Computed variants of a nanobody against a Fusobacterium D-Ala-D-Ala carboxypeptidase family metallohydrolase

The target is a D-Ala-D-Ala carboxypeptidase family metallohydrolase from Fusobacterium; the sequence shown may be one domain of it.

Target sequence: MKKSYFTVEEISRSEMANKSNIKNIPNRLELHNIETITIPQMNIIREFLGVPIIVNSGYRCKELNRKVGGVYNSKHLEGLAVDGIPKGLNLRECWNKLRDSKYASLLDQCILYEKRGFIHFGFTVGIPRQQFFEK

Starting nanobody, numbered sequentially along the chain: QVQLQESGGGLVQAGGSLRLSCAASGTVSSIGNMGWYRQAPGKQREWVAGIGFLGNTEYADFVKGRFTISRDNAKNTVFLQMNSLKPEDTAVYYCNRLRGGRPDPNSPWGKGTQVTVSS

Co-folded model of the target and the binder:
């Protein structure tokens, strides 16, 4: 088995949760999503892009999601999303490279937040919609 | 440009089985997310089953438990194993690539393969 670039701890880490005394711990179903979908697919994406991806935000429990202003049906609540910052490549170039590759088929939604400086990588247990757009 | 060719249809008695194939060719190295559809005379084309790039599957309720979709990415081929066939399964079966949960508008439909189930 290849070495993983991401861990459950990294996906669940939140400074806002720590400062607000919020226990940001995935339940069994959310953990299953992180371990069997999000991490393996982020590993594929990380290898394809060839640069580190810093996790800005991953799993969010309901309390944390409300605290940070997340939508009520956010994929972060299910452990199925990562907001990440590729290091060493232009953000738009990374987004374009993914969109134009066969690996676009991994993503349910892939959202470029160019002015905010990150990419939202959204996954699903179902068949990915492969929606690429900007906000 | 992806070209899709369906095969494996035919005439079968009710309760029987058929295995459909969908072969992709052209300039792409991967067929991505794929779906099977069917169209009976006088009816709209309807979704039957889908399969993701990594192998996860979804099925329409009317075929759940009877049909199995699978893929061979090395051959750019998708299969539909159809068991316990009923006369209402009679239709032309098509495959296509999926985008946004629907057939990719840039992926032309093939000719399909006829499945006829006699009582």
């Amino acid at each position: 088995m290849k070495k993983s670039y991401f861990t459950v701890e990294e996906i669940s880490r939140s400074e806002m949760a720590n400062k607000s005394n919020i226990k940001n711990i995935p339940n069994r179903l959310e953990l299953h999503n992180i371990e069997t979908i999000t991490i393996p697919q982020m590993n594929i994406i990380r290898e394809f892009l060839g640069v580190p991806i810093i996790v800005n935000s991953g799993y969010r429990c309901k309390e944390l999601n409300r605290k940070v202003g997340g939508v009520y049906n956010s994929k972060h609540l299910e452990g199925l999303a990562v907001d990440g910052i590729p290091k060493g490549l232009n953000l738009r170039e990374c987004w374009n490279k993914l969109r134009d590759s066969k690996y676009a088929s991994l993503l349910d939604q892939c959202i470029l937040y160019e002015k905010r400086g990150f990419i939202h990588f959204g996954f699903t247990v179902g068949i990915p919609r492969q929606q690429f757009f900007e906000k | 440009q992806v070209q899709l060719q369906e095969s494996g249809g035919g005439l079968v008695q009710a309760g029987g089985s058929l295995r459909l194939s969908c072969a992709a060719s052209g300039t792409v190295s991967s067929i991505g997310n794929m779906g099977w559809y069917r169209q009976a005379p006088g009816k709209q084309r309807e979704w039957v089953a889908g399969i993701g790039f990594l192998g996860n599957t979804e099925y329409a309720d009317f075929v759940k438990g009877r049909f199995t979709i699978s893929r061979d990415n090395a051959k750019n081929t998708v299969f539909l194993q159809m068991n316990s066939l009923k006369p209402e399964d009679t239709a032309v079966y098509y495959c296509n690539r999926l985008r946004g949960g629907r057939p990719d508008p840039n992926s032309p439909w093939g000719k399909g393969t006829q499945v006829t189930v006699s009582s």

Nothing here has been tested at the bench: the structures are modelled, and every effect on binding is a model's prediction.

1. N33I, when placed in the baseline (here the starting design), shifts predicted binding strongly in the unfavorable direction. Position 33 is in CDR1. The binder's N33 side chain hydrogen-bonds to the backbone of target residues S105 and P128 and to Q130, and it also packs against I127. With I33 the model settles on no reliable placement, so there are no new contacts to compare. Isoleucine can offer I127 a greasy surface but cannot hydrogen-bond through its side chain, which probably accounts for much of the loss. The baseline keeps N33.

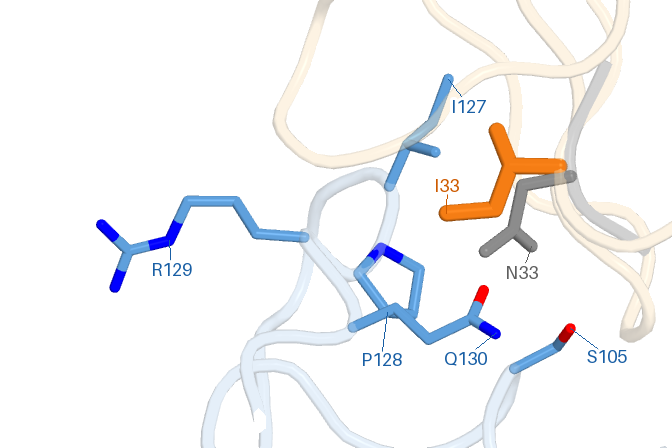
Close-up of N33I laid onto the earlier design's pose, with the old side chain gray, the new one orange and target residues S105, I127, P128, R129 and Q130 blue. Each close-up shows one of several predicted models, with close polar atoms joined by dashes; the text goes by what most predictions agree on, which may be fewer bonds.

2. Variant G52W on the binder; predicted affinity decreases greatly relative to the baseline. G52 is in CDR2, where it has only a marginal contact with the target's I127. The model gives no trustworthy pose for W52, so what the new ring would touch remains unknown. Glycine has no side chain and tryptophan has the largest of all, so crowding beside I127 is a likely reason. G52 stays in the baseline.

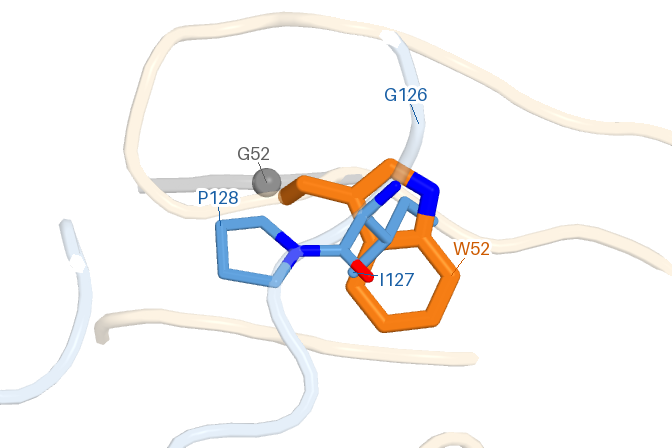
Close-up of G52W laid onto the earlier design's pose, with target residues G126, I127 and P128.

3. The entry for N33T lists its predicted effect on binding as unfavorable, a plain loss. This edit returns to the CDR1 asparagine that bonds to the S105 and P128 backbone and to Q130 on the target. Threonine is still polar, yet the variant has no dependable modelled interface from which to read its contacts. Its side chain is shorter and carries a hydroxyl in place of the amide, so it may be unable to serve all the same partners. Polarity alone does not appear to be enough here. N33 is retained.

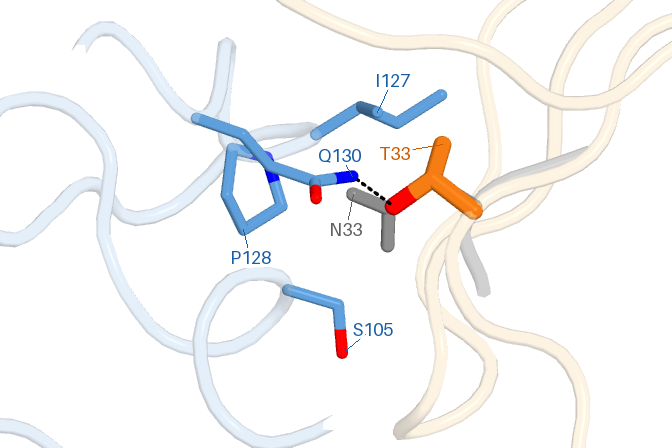
Close-up of N33T, with target residues S105, I127, P128 and Q130.

4. With G50A/N56D, the predicted affinity of the binder for the target falls far below the baseline. Both positions are in CDR2. G50 lies at the edge of the contact with the target's I127, while the N56 side chain hydrogen-bonds to the backbone of G126. The altered pair yields no clear pose. Aspartate replaces a neutral amide with a negative charge, which may disturb the bond to G126, but alanine also adds bulk at position 50, and the pair cannot be separated. Neither edit is carried forward.

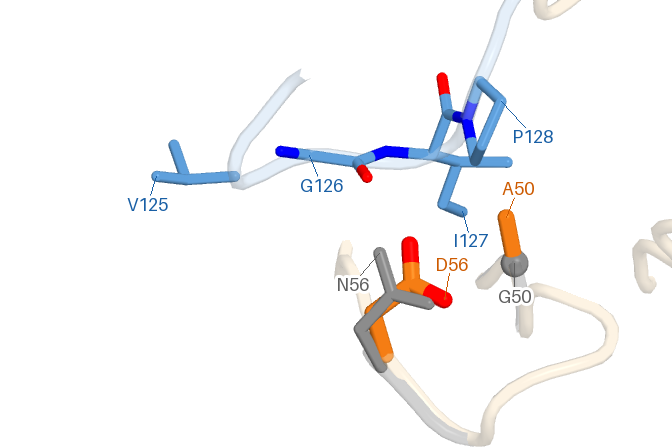
Close-up of G50A and N56D laid onto the earlier design's pose, with target residues V125, G126, I127 and P128.

5. F53H/R99L, when placed in the baseline, shifts predicted binding unfavorably and by a large margin. F53, in CDR2, packs against S105 and L106 of the target; R99, in CDR3, only grazes R129 and Q130. The model cannot place the double variant with confidence. Histidine is more polar than phenylalanine and so may suit L106 less well, but the arginine is lost at the same time, and this variant cannot say which edit matters more. F53 and R99 both remain.

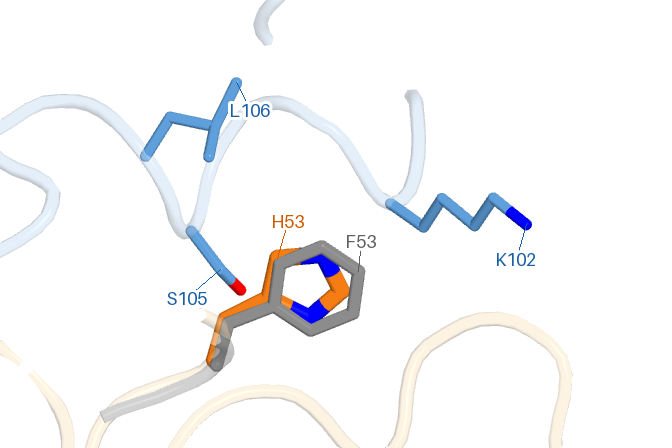
Close-up of F53H laid onto the earlier design's pose, with target residues K102, S105 and L106.

6. Variant L98N/G101R on the binder; predicted affinity decreases sharply relative to the baseline. Both edits are in CDR3. L98 makes slight contact with the target's I127 and Q130, and G101 with R129. No firm pose emerges for the variant. Asparagine gives up the hydrophobic surface of leucine near I127, while arginine puts a positive charge close to the positively charged R129. Either could contribute, and the result does not divide the blame. The baseline is unchanged.

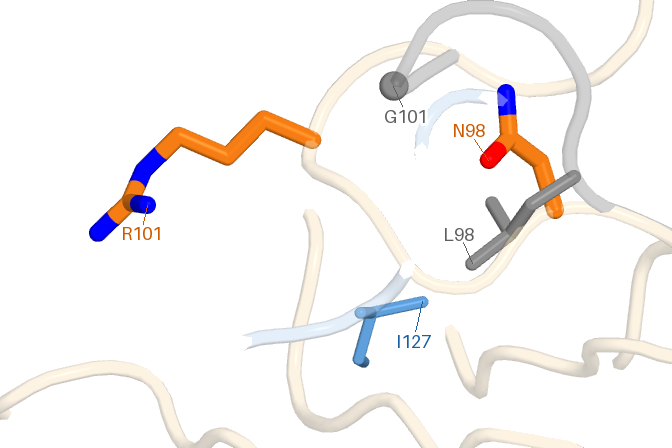
Close-up of L98N and G101R laid onto the earlier design's pose, with target residue I127.

7. The entry for N33Y lists its predicted effect on binding as strongly unfavorable. The CDR1 position is the same one tried as isoleucine and threonine, with N33 bonding to the target's S105 and P128 backbone and to Q130 while resting against I127. Tyrosine has a hydroxyl and an aromatic ring, but the model reaches no settled arrangement for it. The ring is much larger than asparagine's side chain, so a poor fit in the same space is the simplest inference. N33 stays.

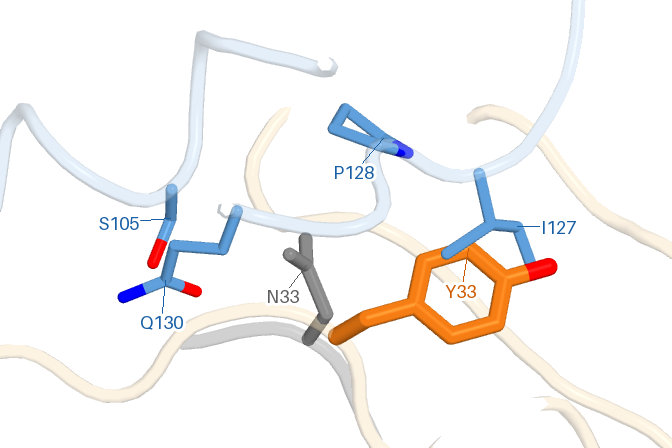
Close-up of N33Y laid onto the earlier design's pose, with target residues S105, I127, P128 and Q130.

8. With F53M, the predicted affinity of the binder for the target rises, a plain gain. In CDR2, F53 packs against S105 and L106. M53 keeps both of those neighbors and adds K102 and Y103, so the modelled contact covers more of the target's helical surface. Methionine is hydrophobic like phenylalanine but flexible where the ring is rigid, which may help it follow this surface. M53 enters the baseline.

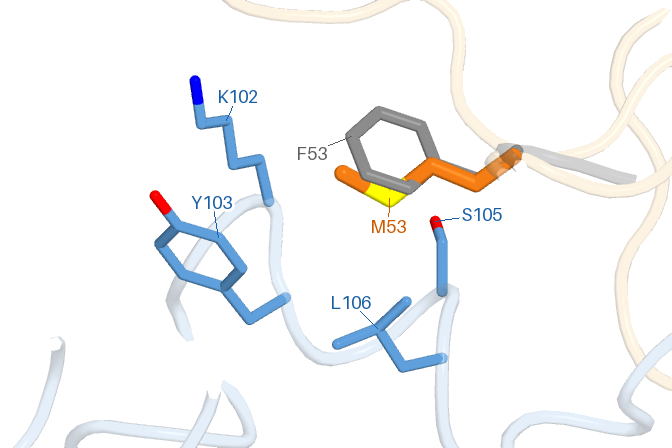
Close-up of F53M, with target residues K102, Y103, S105 and L106.

9. G100P, when placed in the baseline, shifts predicted binding unfavorably, a plain loss. G100 is in CDR3, where its backbone hydrogen-bonds with the backbone of the target's R129. P100 instead packs its side chain against R129, and the backbone bond is gone. Proline has no backbone N–H and a stiffer backbone than glycine, which may be why the bond does not survive; the added packing does not seem to make up for it. G100 is kept.

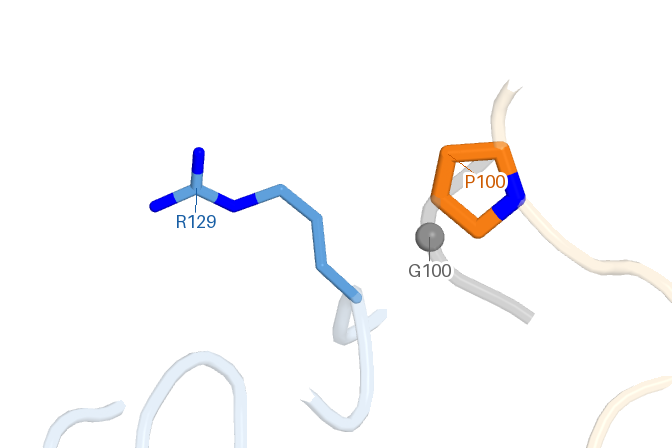
Close-up of G100P, with target residue R129.

10. Variant L98V/R99K on the binder; predicted affinity increases relative to the baseline, again a plain gain. Both positions are in CDR3. V98 has the same slight contact with the target's I127 and Q130 that L98 had. The visible change is at 99: arginine only brushes R129 and Q130, whereas K99 packs against Q130. Both edits preserve the general character of the residue, hydrophobic at 98 and positively charged at 99. The new packing makes K99 the likelier contributor, but the two are not tested apart. Both V98 and K99 are carried forward.

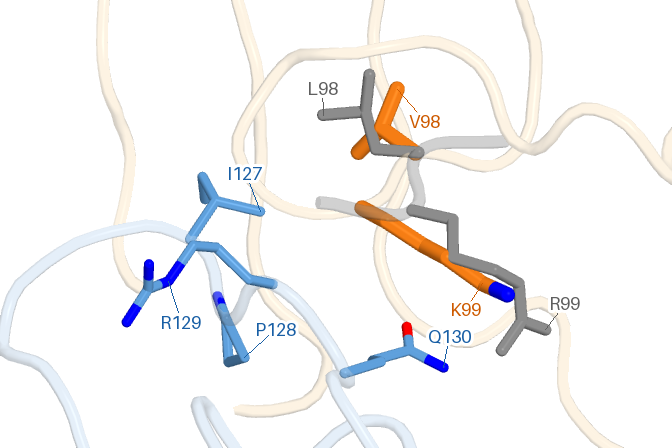
Close-up of L98V and R99K, with target residues I127, P128, R129 and Q130.

11. The entry for S29N/M53L lists its predicted effect on binding as null, about level with the baseline. S29, in CDR1, has a faint contact with the target's K102, and N29 has no lasting one. In CDR2, M53 packs against K102, Y103, S105 and L106, while L53 packs against S105 only. Leucine keeps the hydrophobic character but is shorter than methionine, which may explain its narrower reach. The contacts shrink without a matching predicted loss, and they do not show why. The baseline keeps S29 and M53.

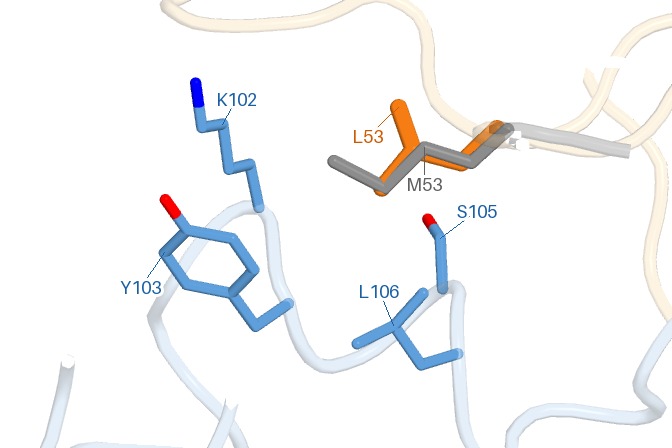
Close-up of M53L, with target residues K102, Y103, S105 and L106.

12. With G101R, the predicted affinity of the binder for the target rises by a large margin. The edit is in CDR3, and in this baseline neither G101 nor R101 has a lasting contact with the target. The one listed difference elsewhere is a loss, as M53 no longer packs against K102. The contacts therefore do not explain the gain. The same edit appeared in variant 6 beside L98N, in an earlier baseline, so that result cannot be pinned on G101R. R101 joins the baseline.

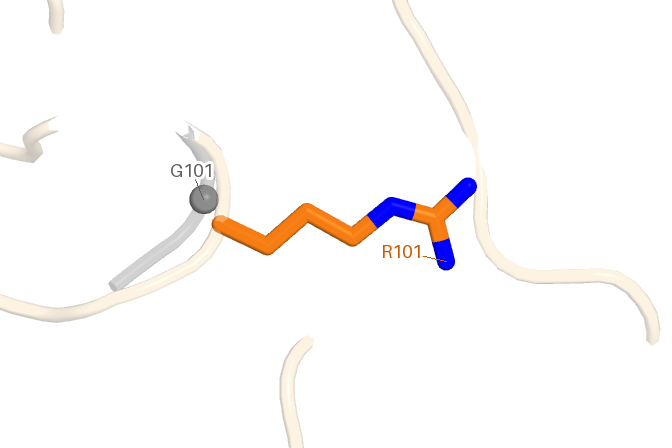
Close-up of G101R, with no target residue close enough to be drawn.

13. N33K, when placed in the baseline, shifts predicted binding unfavorably and by a large margin. In the current baseline, the N33 side chain in CDR1 hydrogen-bonds to the backbone of the target's S105 and to Q130, and packs against S105 and I127. The model finds no convincing placement for K33. Lysine is longer than asparagine and positively charged, and it lacks the amide group, so it is a poor stand-in for a compact neutral side chain. N33 remains.

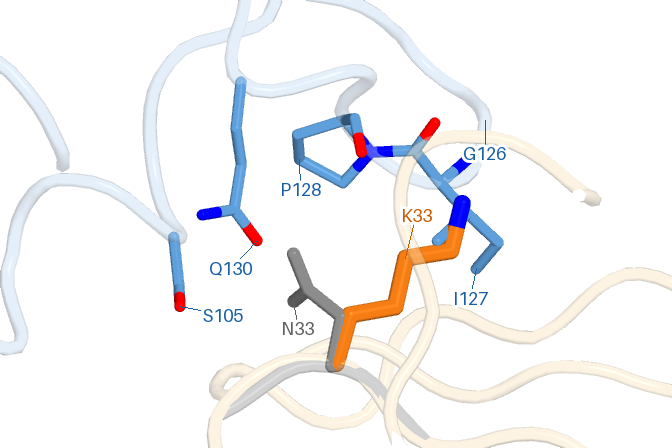
Close-up of N33K laid onto the earlier design's pose, with target residues S105, G126, I127, P128 and Q130.

14. Variant N33I/M53G on the binder; predicted affinity decreases greatly relative to the baseline. Two contact residues change at once: N33 in CDR1, with its bonds to the S105 backbone and Q130, and M53 in CDR2, which packs against S105 and L106. The result has no pose clear enough to interpret. Isoleucine cannot replace the hydrogen bonds, and glycine has no side chain to cover L106. N33I alone also fell far in the starting design, but the share due to M53G is unknown. Both original residues stay.

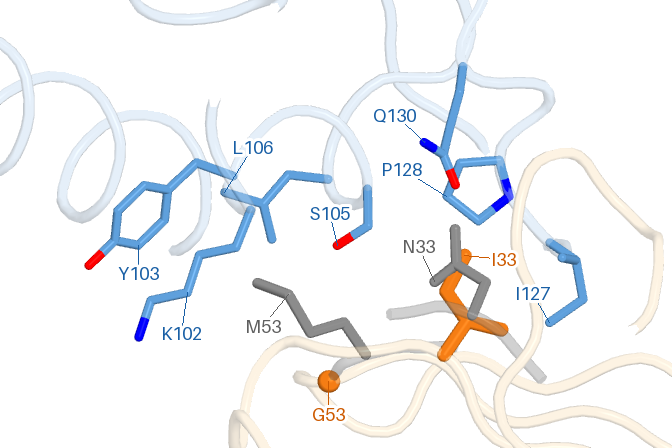
Close-up of N33I and M53G, with target residues K102, Y103, S105, L106, I127, P128 and Q130.

15. The entry for M53H lists its predicted effect on binding as unfavorable, a plain loss. M53, in CDR2, packs against the target's S105 and L106. H53 forms a hydrogen bond to S105 instead, and its packing against L106 is no longer listed; N33 also loses its packing against S105. One polar contact apparently does not repay the lost hydrophobic cover, a reasonable inference with a leucine as the neighbor. M53 is retained.

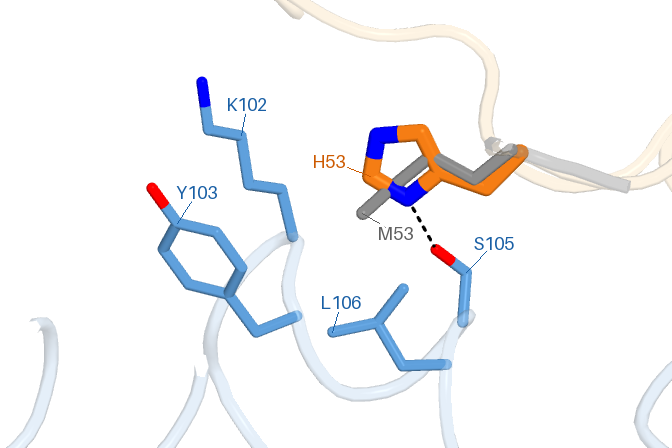
Close-up of M53H, with target residues K102, Y103, S105 and L106.

16. With M53Q/L54T, the predicted affinity of the binder for the target falls, a plain loss. Both residues are in CDR2. Q53 trades packing against S105 and L106 for a hydrogen bond to S105, much as histidine did. L54 packs against Q41 and L106, and T54 hardly reaches either. N33 again loses its packing against S105. Both edits replace hydrophobic side chains with polar ones beside L106, which likely weakens the contact, though their separate costs are unknown. M53 and L54 stay.

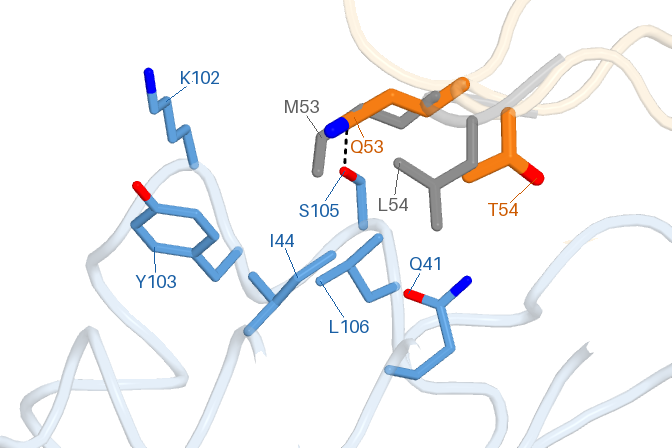
Close-up of M53Q and L54T, with target residues Q41, I44, K102, Y103, S105 and L106.

17. G52Y, when placed in the baseline, shifts predicted binding strongly in the unfavorable direction. G52, in CDR2, still has only its marginal contact with the target's I127. As with tryptophan at this position, the model offers no reliable pose. Tyrosine is smaller than tryptophan and carries a hydroxyl, yet it is still far bulkier than glycine, so crowding fits both results. G52 is kept.

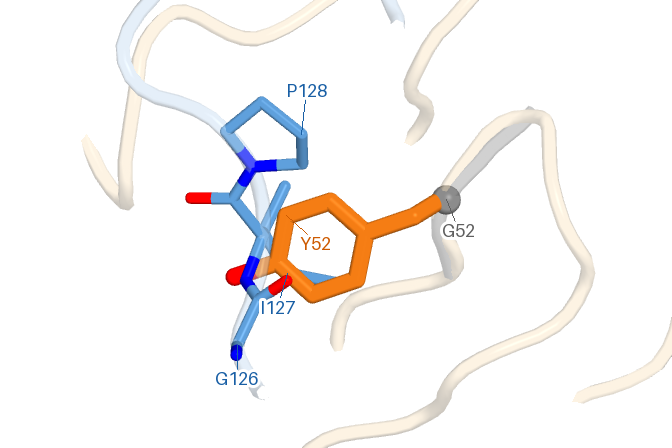
Close-up of G52Y laid onto the earlier design's pose, with target residues G126, I127 and P128.

18. Variant N33R on the binder; predicted affinity decreases greatly relative to the baseline. N33 in CDR1 again starts with its bonds to the S105 backbone and Q130 and its packing against S105 and I127. R33 has no confidently modelled position. Arginine can form hydrogen bonds, but it is long and positively charged, and as with lysine that size and charge probably do not suit the space asparagine fills. The baseline stands with N33.

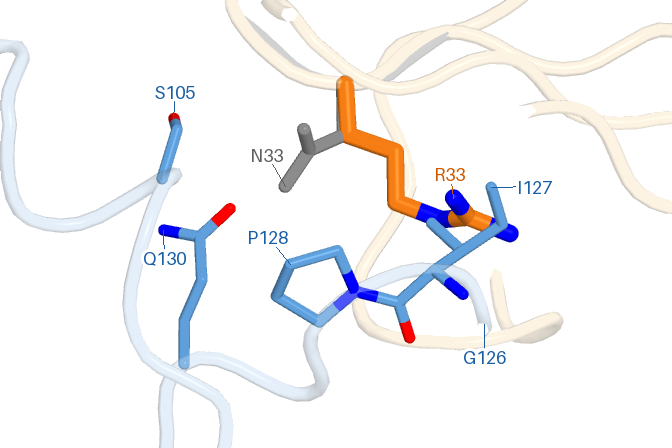
Close-up of N33R laid onto the earlier design's pose, with target residues S105, G126, I127, P128 and Q130.

The best design is therefore the baseline set by variant 12, which carries F53M, L98V, R99K and G101R. It is predicted to bind far better than the starting nanobody, with a confidently modelled interface.

Final nanobody: QVQLQESGGGLVQAGGSLRLSCAASGTVSSIGNMGWYRQAPGKQREWVAGIGMLGNTEYADFVKGRFTISRDNAKNTVFLQMNSLKPEDTAVYYCNRVKGRRPDPNSPWGKGTQVTVSS

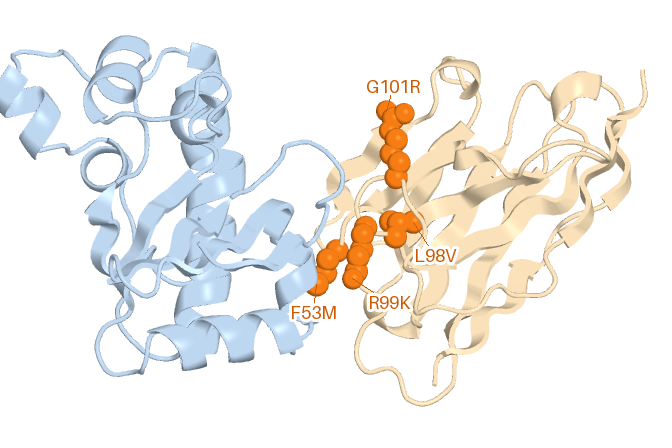
The whole final complex, with the target pale blue, the binder pale orange and the side chains that differ from the start shown as orange spheres.

What this target wants from a binder, as far as the predictions go, is a compact polar anchor beside a hydrophobic patch. The anchor is N33, bonded to the S105 backbone and Q130. Isoleucine, threonine, tyrosine, lysine and arginine are all predicted to be worse there, so the position favors asparagine's small, neutral amide, not polarity or size in general.

Position 53 faces S105 and L106 and favors a flexible hydrophobic side chain. Methionine is predicted to improve on phenylalanine, histidine loses ground, and glutamine does so alongside L54T. Leucine holds level, though only in company with S29N. L54, packed against Q41 and L106, probably also wants to stay hydrophobic, but it was never tested alone.

G52 should stay small, since both aromatic replacements are predicted to cost a great deal. G100 favors a residue that can keep its backbone bond to the target, which lies with P128 in the final model; proline is best avoided. At 98 and 99, valine and lysine help as a pair, with K99 packing against R129 and Q130. R101 brings a large predicted gain that the contacts leave unexplained, so it is worth keeping but not worth turning into a rule.

N56 and E58 bond through their side chains to the backbone of G126 and I127, and S30 packs against K102. N56 changed only together with G50, and S30 and E58 were never varied, so keeping them is the cautious choice and not a tested lesson.